# Designing a minibinder against an Acidobacteriota DUF2911 protein

The target is a DUF2911 domain-containing protein from Acidobacteriota, possibly just one domain of it. The site is a face of β-strands and nearby loops, where a 67-residue helical minibinder meets both charged and hydrophobic side chains. All structures and binding effects here are model predictions, so experiments could show otherwise.

Target sequence: MRTLTSLAGLVCLFSVASFAQDSQTAYCDFTDGGEVSMRYNPTVKDEPRNGRVWSPGITLFVQVPLKLGGREIPLGAYTVLMIPDKKNWTLIVSKNVTSGAQYNAAEDVARAPMEIGEIPEATKQLQLAFAHMSAKQCSLRVYYQKTGAFVDFLEQ

Starting binder: MVDYDYYKKKLDKILLDKALEIFEKNGKFNKRELERFIEKNPEFEENFALIVEYMIKLFDDLKKDRQ

Backbone model:
């Protein structure tokens, strides 16, 4: 007499990865090998509102001297924020990348207007990309919902 | 100069040691290697921006000493 122990094992499906990090990084590699990048989570938790500072959790890493909006940005890391608006958006580059830090305008190192346009297919997630415009010039493209917003960074 | 006590206080020691190991091995900061480490160790994601800030500034300081 033999008992067959059938193990239908089951399955704990871990959902851990679903709450986790799906962070993305957009890179601009300049012709001389210098690098600028932005790390972000495509899942937006707080929706943008016209005229208000929007903080979707974007970090800019500056590994070569940059210029944005006529201001030099030293090597380091920065929080990137935006102010949406009907005519254009404003990009804000601000110090302080500690986890949980709240935006403080006194920490801004640069601001620049972003040109905006309507994209043909609305995105449900935040998407960042760089387009190389010349040897020392990258165009940041920010896509969310029906809006595309664009601004150029220059290597010094 | 880089304020090392500031970063030491705020960063997890395992993450700081790993970033310095990568830097010492390569003779330069390799952010993409650290990104791969974070992908396998996502508990460190919240400190990623701060550790990269530190390493960028440290590498920049070391480059200036060669001038």
């Amino acid at each position: 007499m033999r008992t067959l122990t059938s193990l239908a094992g089951l399955v704990c499906l871990f959902s851990v990865a679903s709450f986790a990090q799906d962070s993305q990084t957009a890179y601009c590699d300049f012709t001389d090998g210098g690098e600028v990048s932005m790390r972000y989570n495509p899942t937006v938790k707080d929706e943008p509102r016209n005229g208000r500072v929007w903080s979707p959790g974007i970090t800019l890493f500056v590994q070569v001297p940059l210029k944005l909006g006529g201001r030099e940005i030293p090597l380091g890391a920065y929080t990137v924020l935006m102010i949406p608006d009907k005519k254009n958006w404003t990009l804000i580059v601000s110090k302080n990348v500690t986890s949980g830090a709240q935006y403080n305008a006194a920490e801004d190192v640069a601001r620049a207007p972003m040109e905006i346009g309507e994209i043909p297919e609305a995105t449900k997630q935040l998407q960042l990309a760089f387009a190389h415009m010349s040897a020392k010039q990258c165009s940041l493209r920010v896509y969310y919902q029906k809006t595309g917003a664009f601004v150029d960074f220059l290597e010094q | 100069m880089v304020d090392y006590d500031y970063y030491k206080k705020k960063l997890d020691k395992i993450l700081l040691d790993k970033a310095l190991e990568i830097f010492e091995k390569n003779g330069k900061f390799n952010k993409r290697e650290l990104e791969r480490f974070i992908e396998k160790n996502p508990e460190f994601e919240e400190n990623f921006a701060l550790i990269v800030e530190y390493m960028i500034k440290l590498f920049d300081d070391l480059k200036k000493d060669r001038q």

Substitutions always refer to the binder, and the starting design is the first lead.

## Trial 1: L50K and D60K

On binder helix 4, Leu50 rests against target Thr98, and Asp60 against target Leu75. For this binder, the pair is predicted to hinder binding. Lys50 shifts to target Val97, while Lys60 keeps the Leu75 contact. Added positive charge may suit these uncharged surfaces poorly.

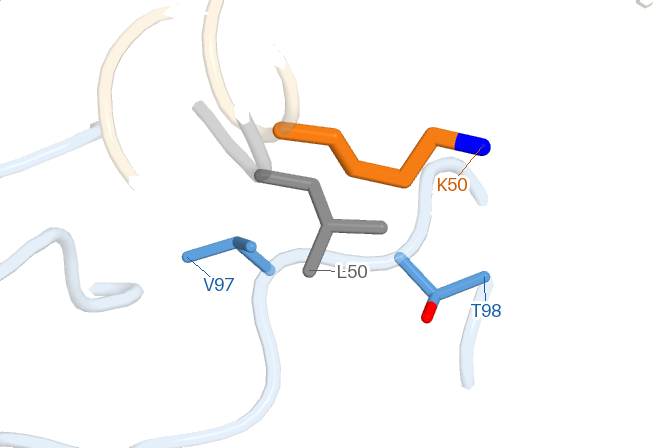
L50K beside target Val97 and Thr98, with the old side chain gray, the new one orange and target residues blue. Dashes in these pictures mark polar contacts in a single prediction; the text goes by what most predictions agree on, which may be fewer bonds.

## Trial 2: K10L and L50M

Lys10, on helix 1, and Leu50 both touch target Thr98. With these substitutions in the current lead, predicted binding is weakened. Met50 reaches target Val97 and Thr98, but Leu10 has no lasting contact, perhaps because it lacks lysine's reach.

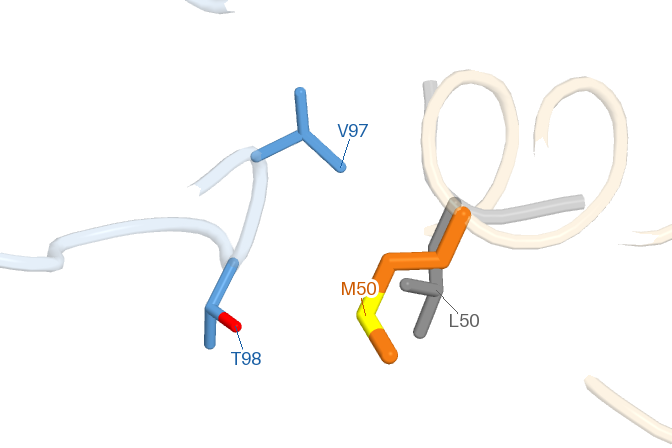
L50M with target Val97 and Thr98.

## Trial 3: E45L and D60H

Glu45, on helix 4, forms a salt bridge with target Arg39, and Asp60 touches target Leu75. When both are replaced, the modelled complex is much weaker. His60 stays against Leu75, but Leu45 only grazes Arg39. The lost charge pairing is a likely cost.

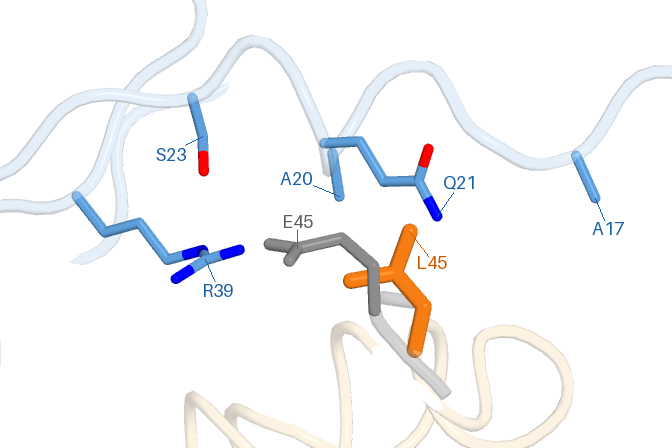
E45L with target residues including Ser23 and Arg39.

## Trial 4: Y6N and P42N

Tyr6, on helix 1, brushes target Thr98, while Pro42, on helix 4, has no regular partner. Upon substitution, the complex is predicted to form less readily. Asn42 picks up target Ala20, but binder residues 6, 10 and 50 all leave Thr98. The original ring and rigid proline may help position the helices.

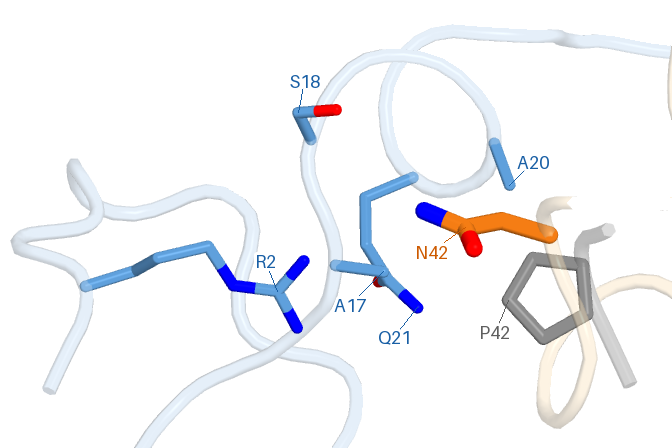
P42N near target Ala17, Ser18, Ala20 and Gln21.

## Trial 5: I56V and D60N

Ile56, on helix 4, nestles among target Phe61, Gln63, Leu75 and Gly76, with Asp60 also against Leu75. This pair is predicted to hinder binding severely. Asn60 keeps its contact, but Val56 retains only Leu75. Valine, one carbon smaller, probably underfills the patch.

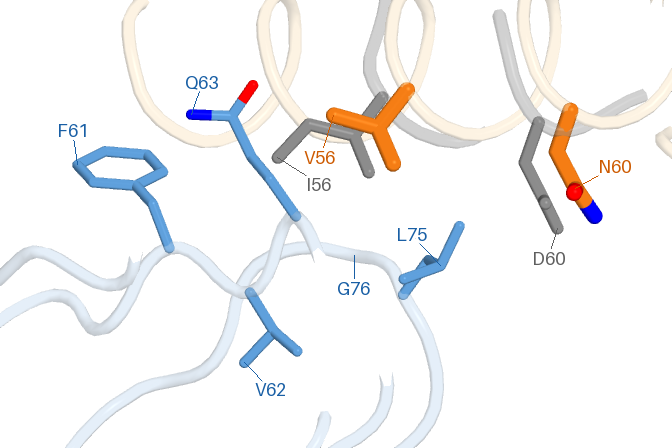
I56V and D60N with target Phe61, Gln63, Leu75 and Gly76.

## Trial 6: K10A and E53V

Lys10 touches target Thr98, and Glu53, on helix 4, lies across target Ala77 and Val97. In the current lead, these changes greatly weaken predicted binding. Ala10 loses contact and Val53 keeps only Ala77. Long charged side chains also pack through their carbon stems, and both replacements may be too short.

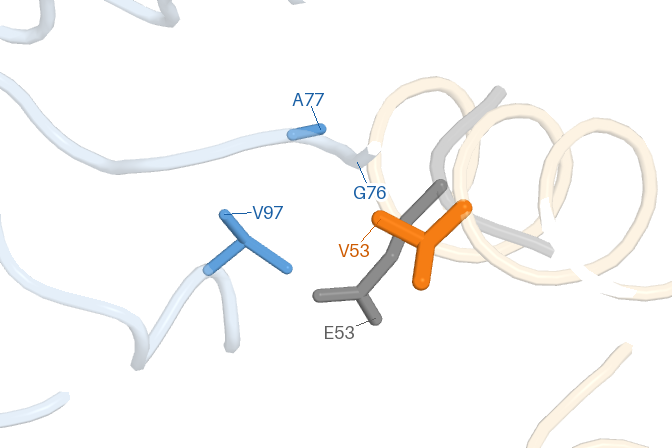
E53V with target Gly76, Ala77 and Val97.

## Trial 7: F48D and I56N

Phe48, on helix 4, leans on target Arg39 and Phe61, while Ile56 covers the target's Phe61–Leu75 patch. With both replaced, the predicted complex is far weaker. No reliable binding arrangement emerges, so new contacts cannot be read. Burying polar groups against hydrophobic surface would plausibly be costly.

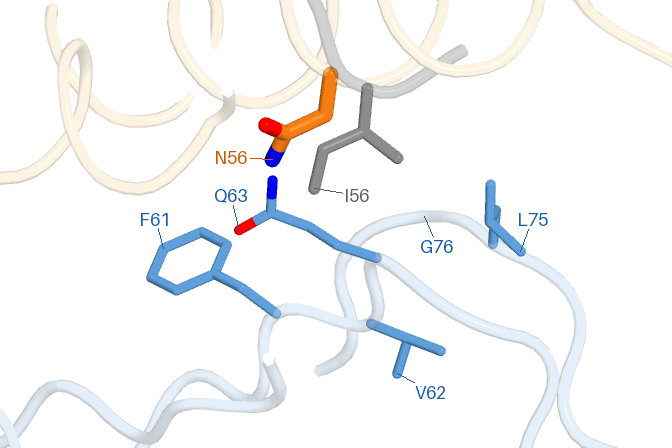
I56N, laid onto the earlier design's pose, with target Phe61, Gln63 and Leu75.

## Trial 8: R32S and E35N

On helix 3, Arg32 lies against target Tyr27 and forms salt bridges with target Asp29 and Glu35. The binder's own Glu35 hydrogen-bonds to target Thr25 and Tyr27 and pairs with target Arg39. After substitution, the complex is expected to form much less readily. Ser32 loses contact and Asn35 merely skims Arg39, so the dismantled polar network is the likely cause.

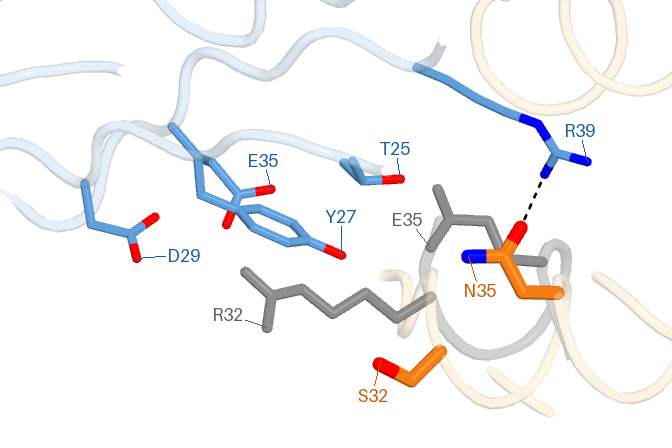
R32S and E35N with target Thr25, Tyr27, Asp29, Glu35 and Arg39.

## Trial 9: A49M and K57Q

On helix 4, Ala49 sits against target Thr59, Phe61 and Val97, while Lys57 brushes target Leu75 and Gly76. The pair strongly hinders predicted binding. The binder's placement becomes uncertain. Methionine may overcrowd the space alanine fits, although its effect is not separated from that of K57Q.

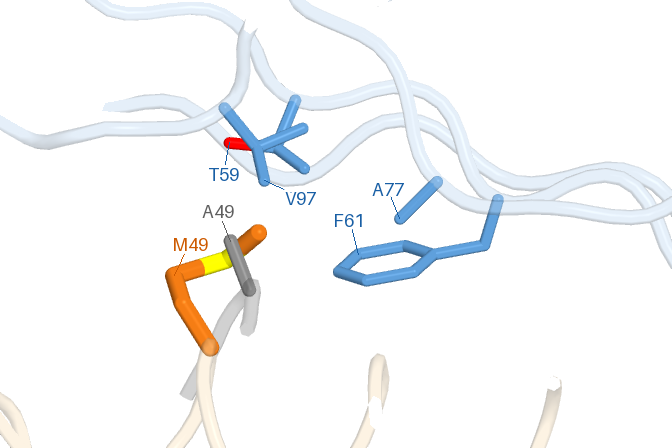
A49M with target Thr59, Phe61, Ala77 and Val97.

## Trial 10: E46D and F48M

Glu46, on helix 4, touches target Ser99, and Phe48 contacts target Arg39 and Phe61. With these substitutions, computed binding is weakened. The shorter Asp46 hardly reaches Ser99. Met48 keeps both partners, but a flexible chain may fit them less well than a flat ring.

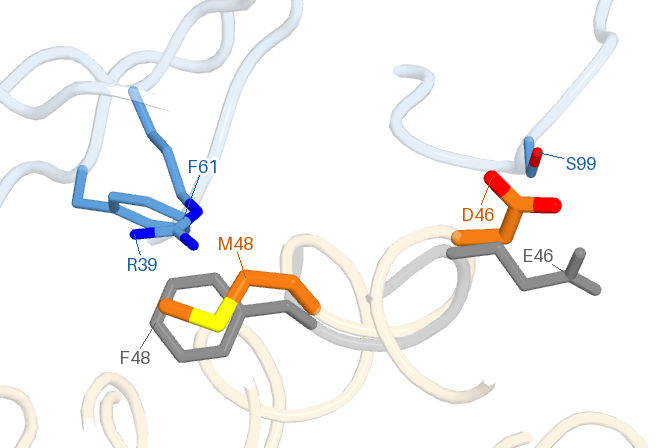
E46D and F48M with target Arg39, Phe61 and Ser99.

## Trial 11: K31L and V52G

Lys31, on helix 3, forms a salt bridge with target Glu35 and a hydrogen bond with target Ser37. Both it and Val52, on helix 4, touch target Phe61. When they are replaced, the predicted complex is tighter, and this variant becomes the current lead.

Leu31 keeps only Phe61, Gly52 scarcely touches that ring, and binder Phe29 now meets target Gln63. Leucine may suit the aromatic surface while glycine makes room for the binder to settle, but neither is tested alone.

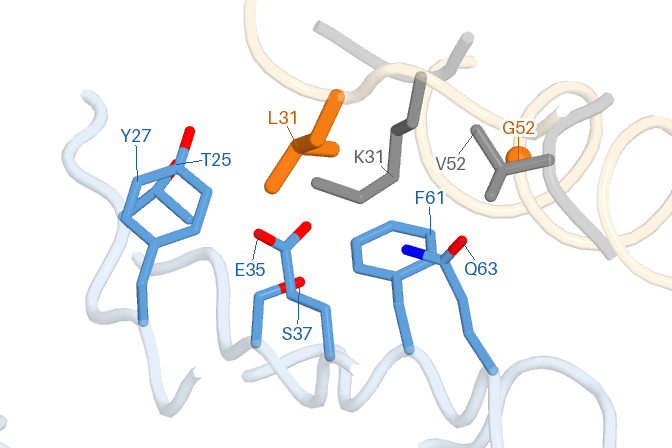
K31L and V52G with target residues including Glu35, Ser37, Phe61 and Gln63.

## Trial 12: E35N and F48Y

Binder Glu35 bonds with target Thr25, Tyr27 and Arg39, and Phe48 rests on target Arg39 and Phe61. Upon substitution, the complex is predicted to form less readily. Tyr48 keeps its partners, and Asn35 preserves the hydrogen bonds but not the salt bridge. The missing charge may be responsible, though tyrosine's hydroxyl could contribute.

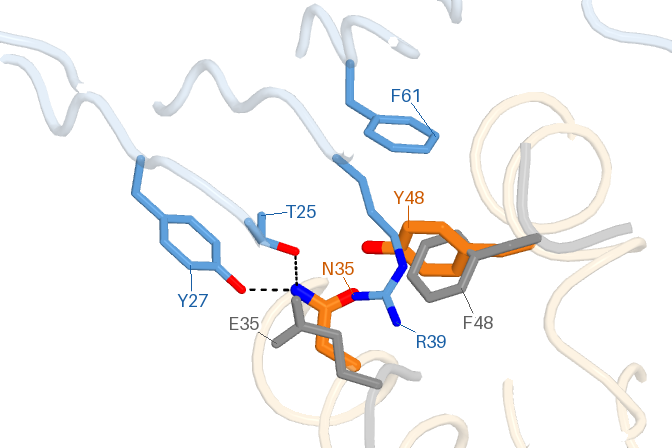
E35N and F48Y with target Thr25, Tyr27, Arg39 and Phe61.

## Trial 13: F29A and K57L

Phe29, in a binder loop, touches target Gln63, and Lys57 grazes target Leu75. This pair is predicted to help binding and is carried into the current lead. Ala29 makes a backbone hydrogen bond with Gln63, while Leu57 remains peripheral. Removing the bulky ring may let the loop approach more closely.

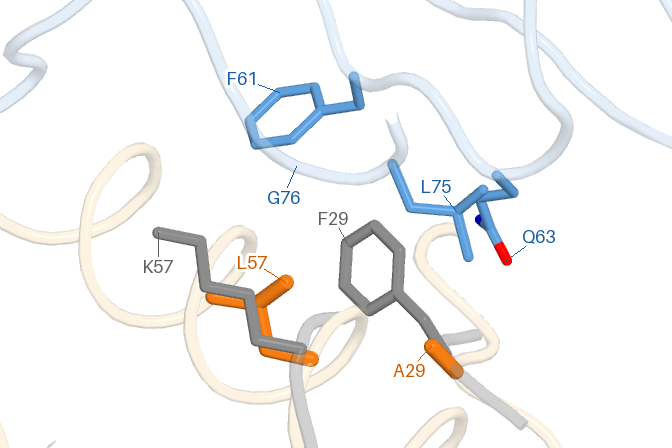
F29A and K57L with target Phe61, Gln63, Leu75 and Gly76.

## Trial 14: K13P and D17E

Lys13 and Asp17, on helix 2, have no persistent target contacts. Substituting them leaves predicted binding essentially unchanged, and the current lead stays. Neither new residue engages the target, which probably explains why even a helix-disrupting proline is tolerated.

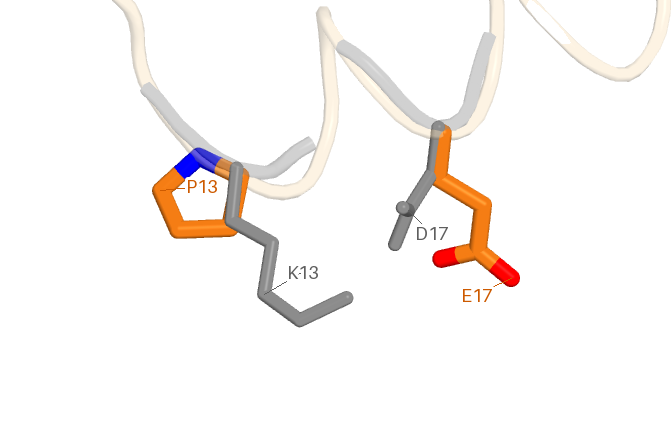
K13P and D17E, with no target residue close enough to draw.

## Trial 15: F23V and L57K

Phe23, on helix 2, makes no regular target contact, and Leu57 brushes target Leu75 and Gly76. With both changed, the modelled complex is about as tight, so neither is kept. Val23 and Lys57 stay clear of the target. Restoring lysine at little apparent cost suggests that F29A supplied most of the gain in trial 13.

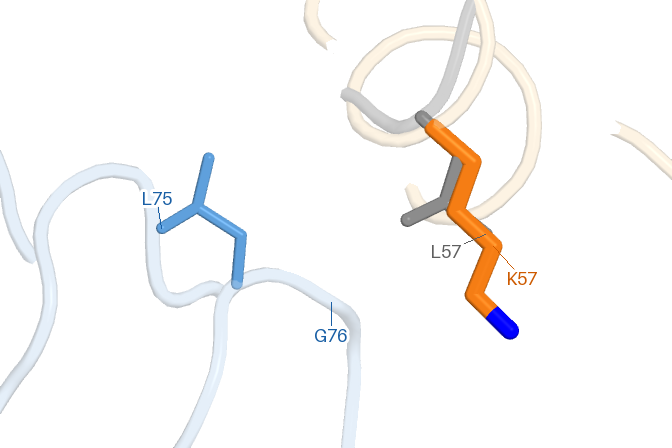
L57K near target Leu75 and Gly76.

## Trial 16: A29T and L57Y

Ala29 hydrogen-bonds through its backbone to target Gln63, and Leu57 skims target Leu75 and Gly76. After substitution, the complex is expected to form about as readily, and the current lead stands. Thr29 rests against Gln63 without that bond, and Tyr57 meets Gly76. The bond may be dispensable if residue 29 stays compact, or the new packing may compensate.

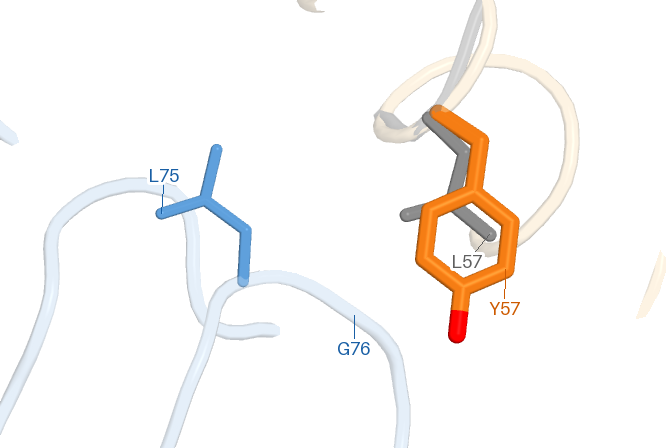
L57Y with target Leu75 and Gly76.

## Trial 17: E35F and I38A

Binder Glu35 ties together target Thr25, Tyr27 and Arg39, while Ile38, also on helix 3, lightly touches Arg39. The pair is predicted to hinder binding badly. Phe35 contacts all of these plus target Phe61, Ala38 stays marginal, and binder Ala29 loses its hydrogen bond. Broader packing apparently cannot replace the polar bonds, though losing Ile38 may also loosen the binder's fold.

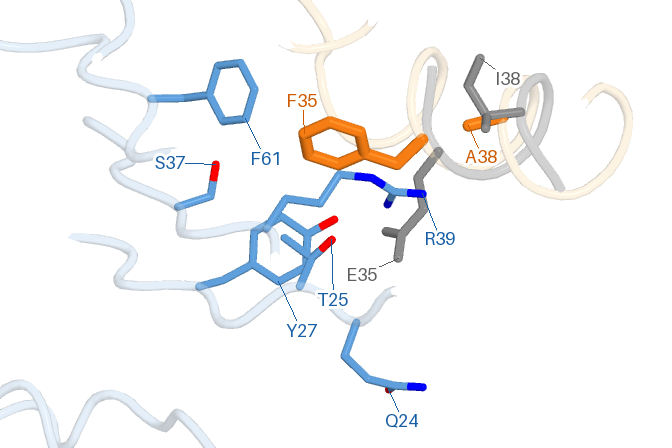
E35F and I38A with target residues including Thr25, Tyr27, Arg39 and Phe61.

## Trial 18: A29F and G52V

Ala29 bonds to target Gln63, and Gly52 sits at the fringe of target Phe61. Restoring the starting residues weakens predicted binding. Phe29 only grazes Gln63, and Val52 regains Phe61 while binder Leu31 moves from that ring to target Tyr27. Bulk at one or both positions seems to disturb the fit.

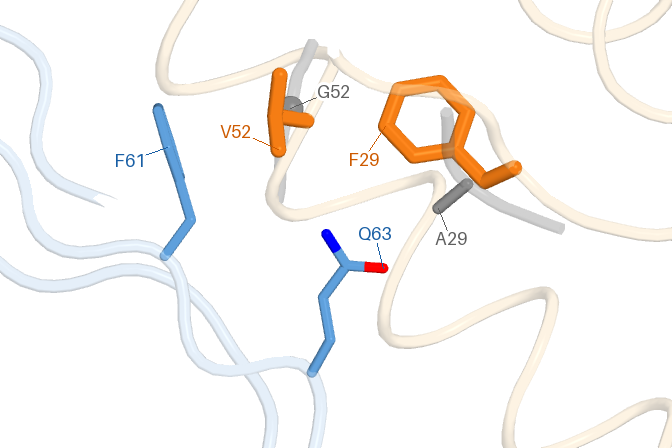
A29F and G52V with target Phe61 and Gln63.

## What this target wants from a binder

The best design comes from trial 13. It carries F29A, K31L, V52G and K57L, and is predicted to bind far better than the start, with a confidently modelled interface.

Final binder: MVDYDYYKKKLDKILLDKALEIFEKNGKANLRELERFIEKNPEFEENFALIGEYMILLFDDLKKDRQ

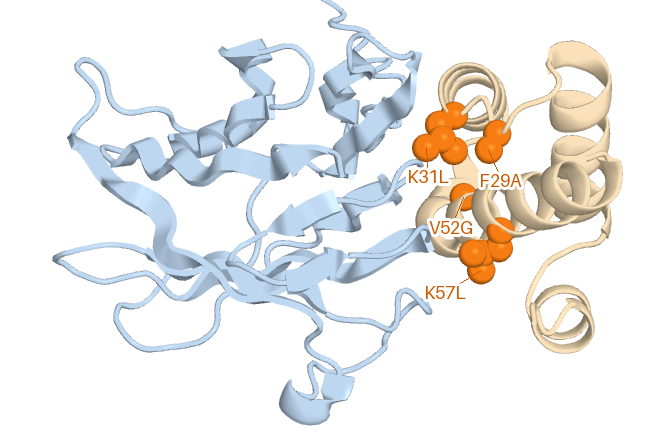
The final complex, with the target pale blue, the binder pale orange and side chains that differ from the start as orange spheres.

Substitutions came in pairs, so individual preferences are inferences. On the polar side, the predictions favor binder Arg32 facing target Asp29 and Glu35, and glutamates at binder positions 35 and 45 facing target Arg39. Every trial that removes one of these charges gives weaker predicted binding.

Around target Phe61, they favor hydrophobic binder residues: Leu31, an aromatic Phe48, and Ile56 spanning to target Leu75. Small residues appear to suit binder positions 29, 49 and 52, while the long Glu53 reaches target Ala77 and Val97. Binder positions 13, 17, 23 and 57 look permissive.

The predictions argue against polar residues at binder positions 48 and 56, shortening 53 or 56, crowding 49, and trading the charge pairs with target Arg39 for hydrophobic contact.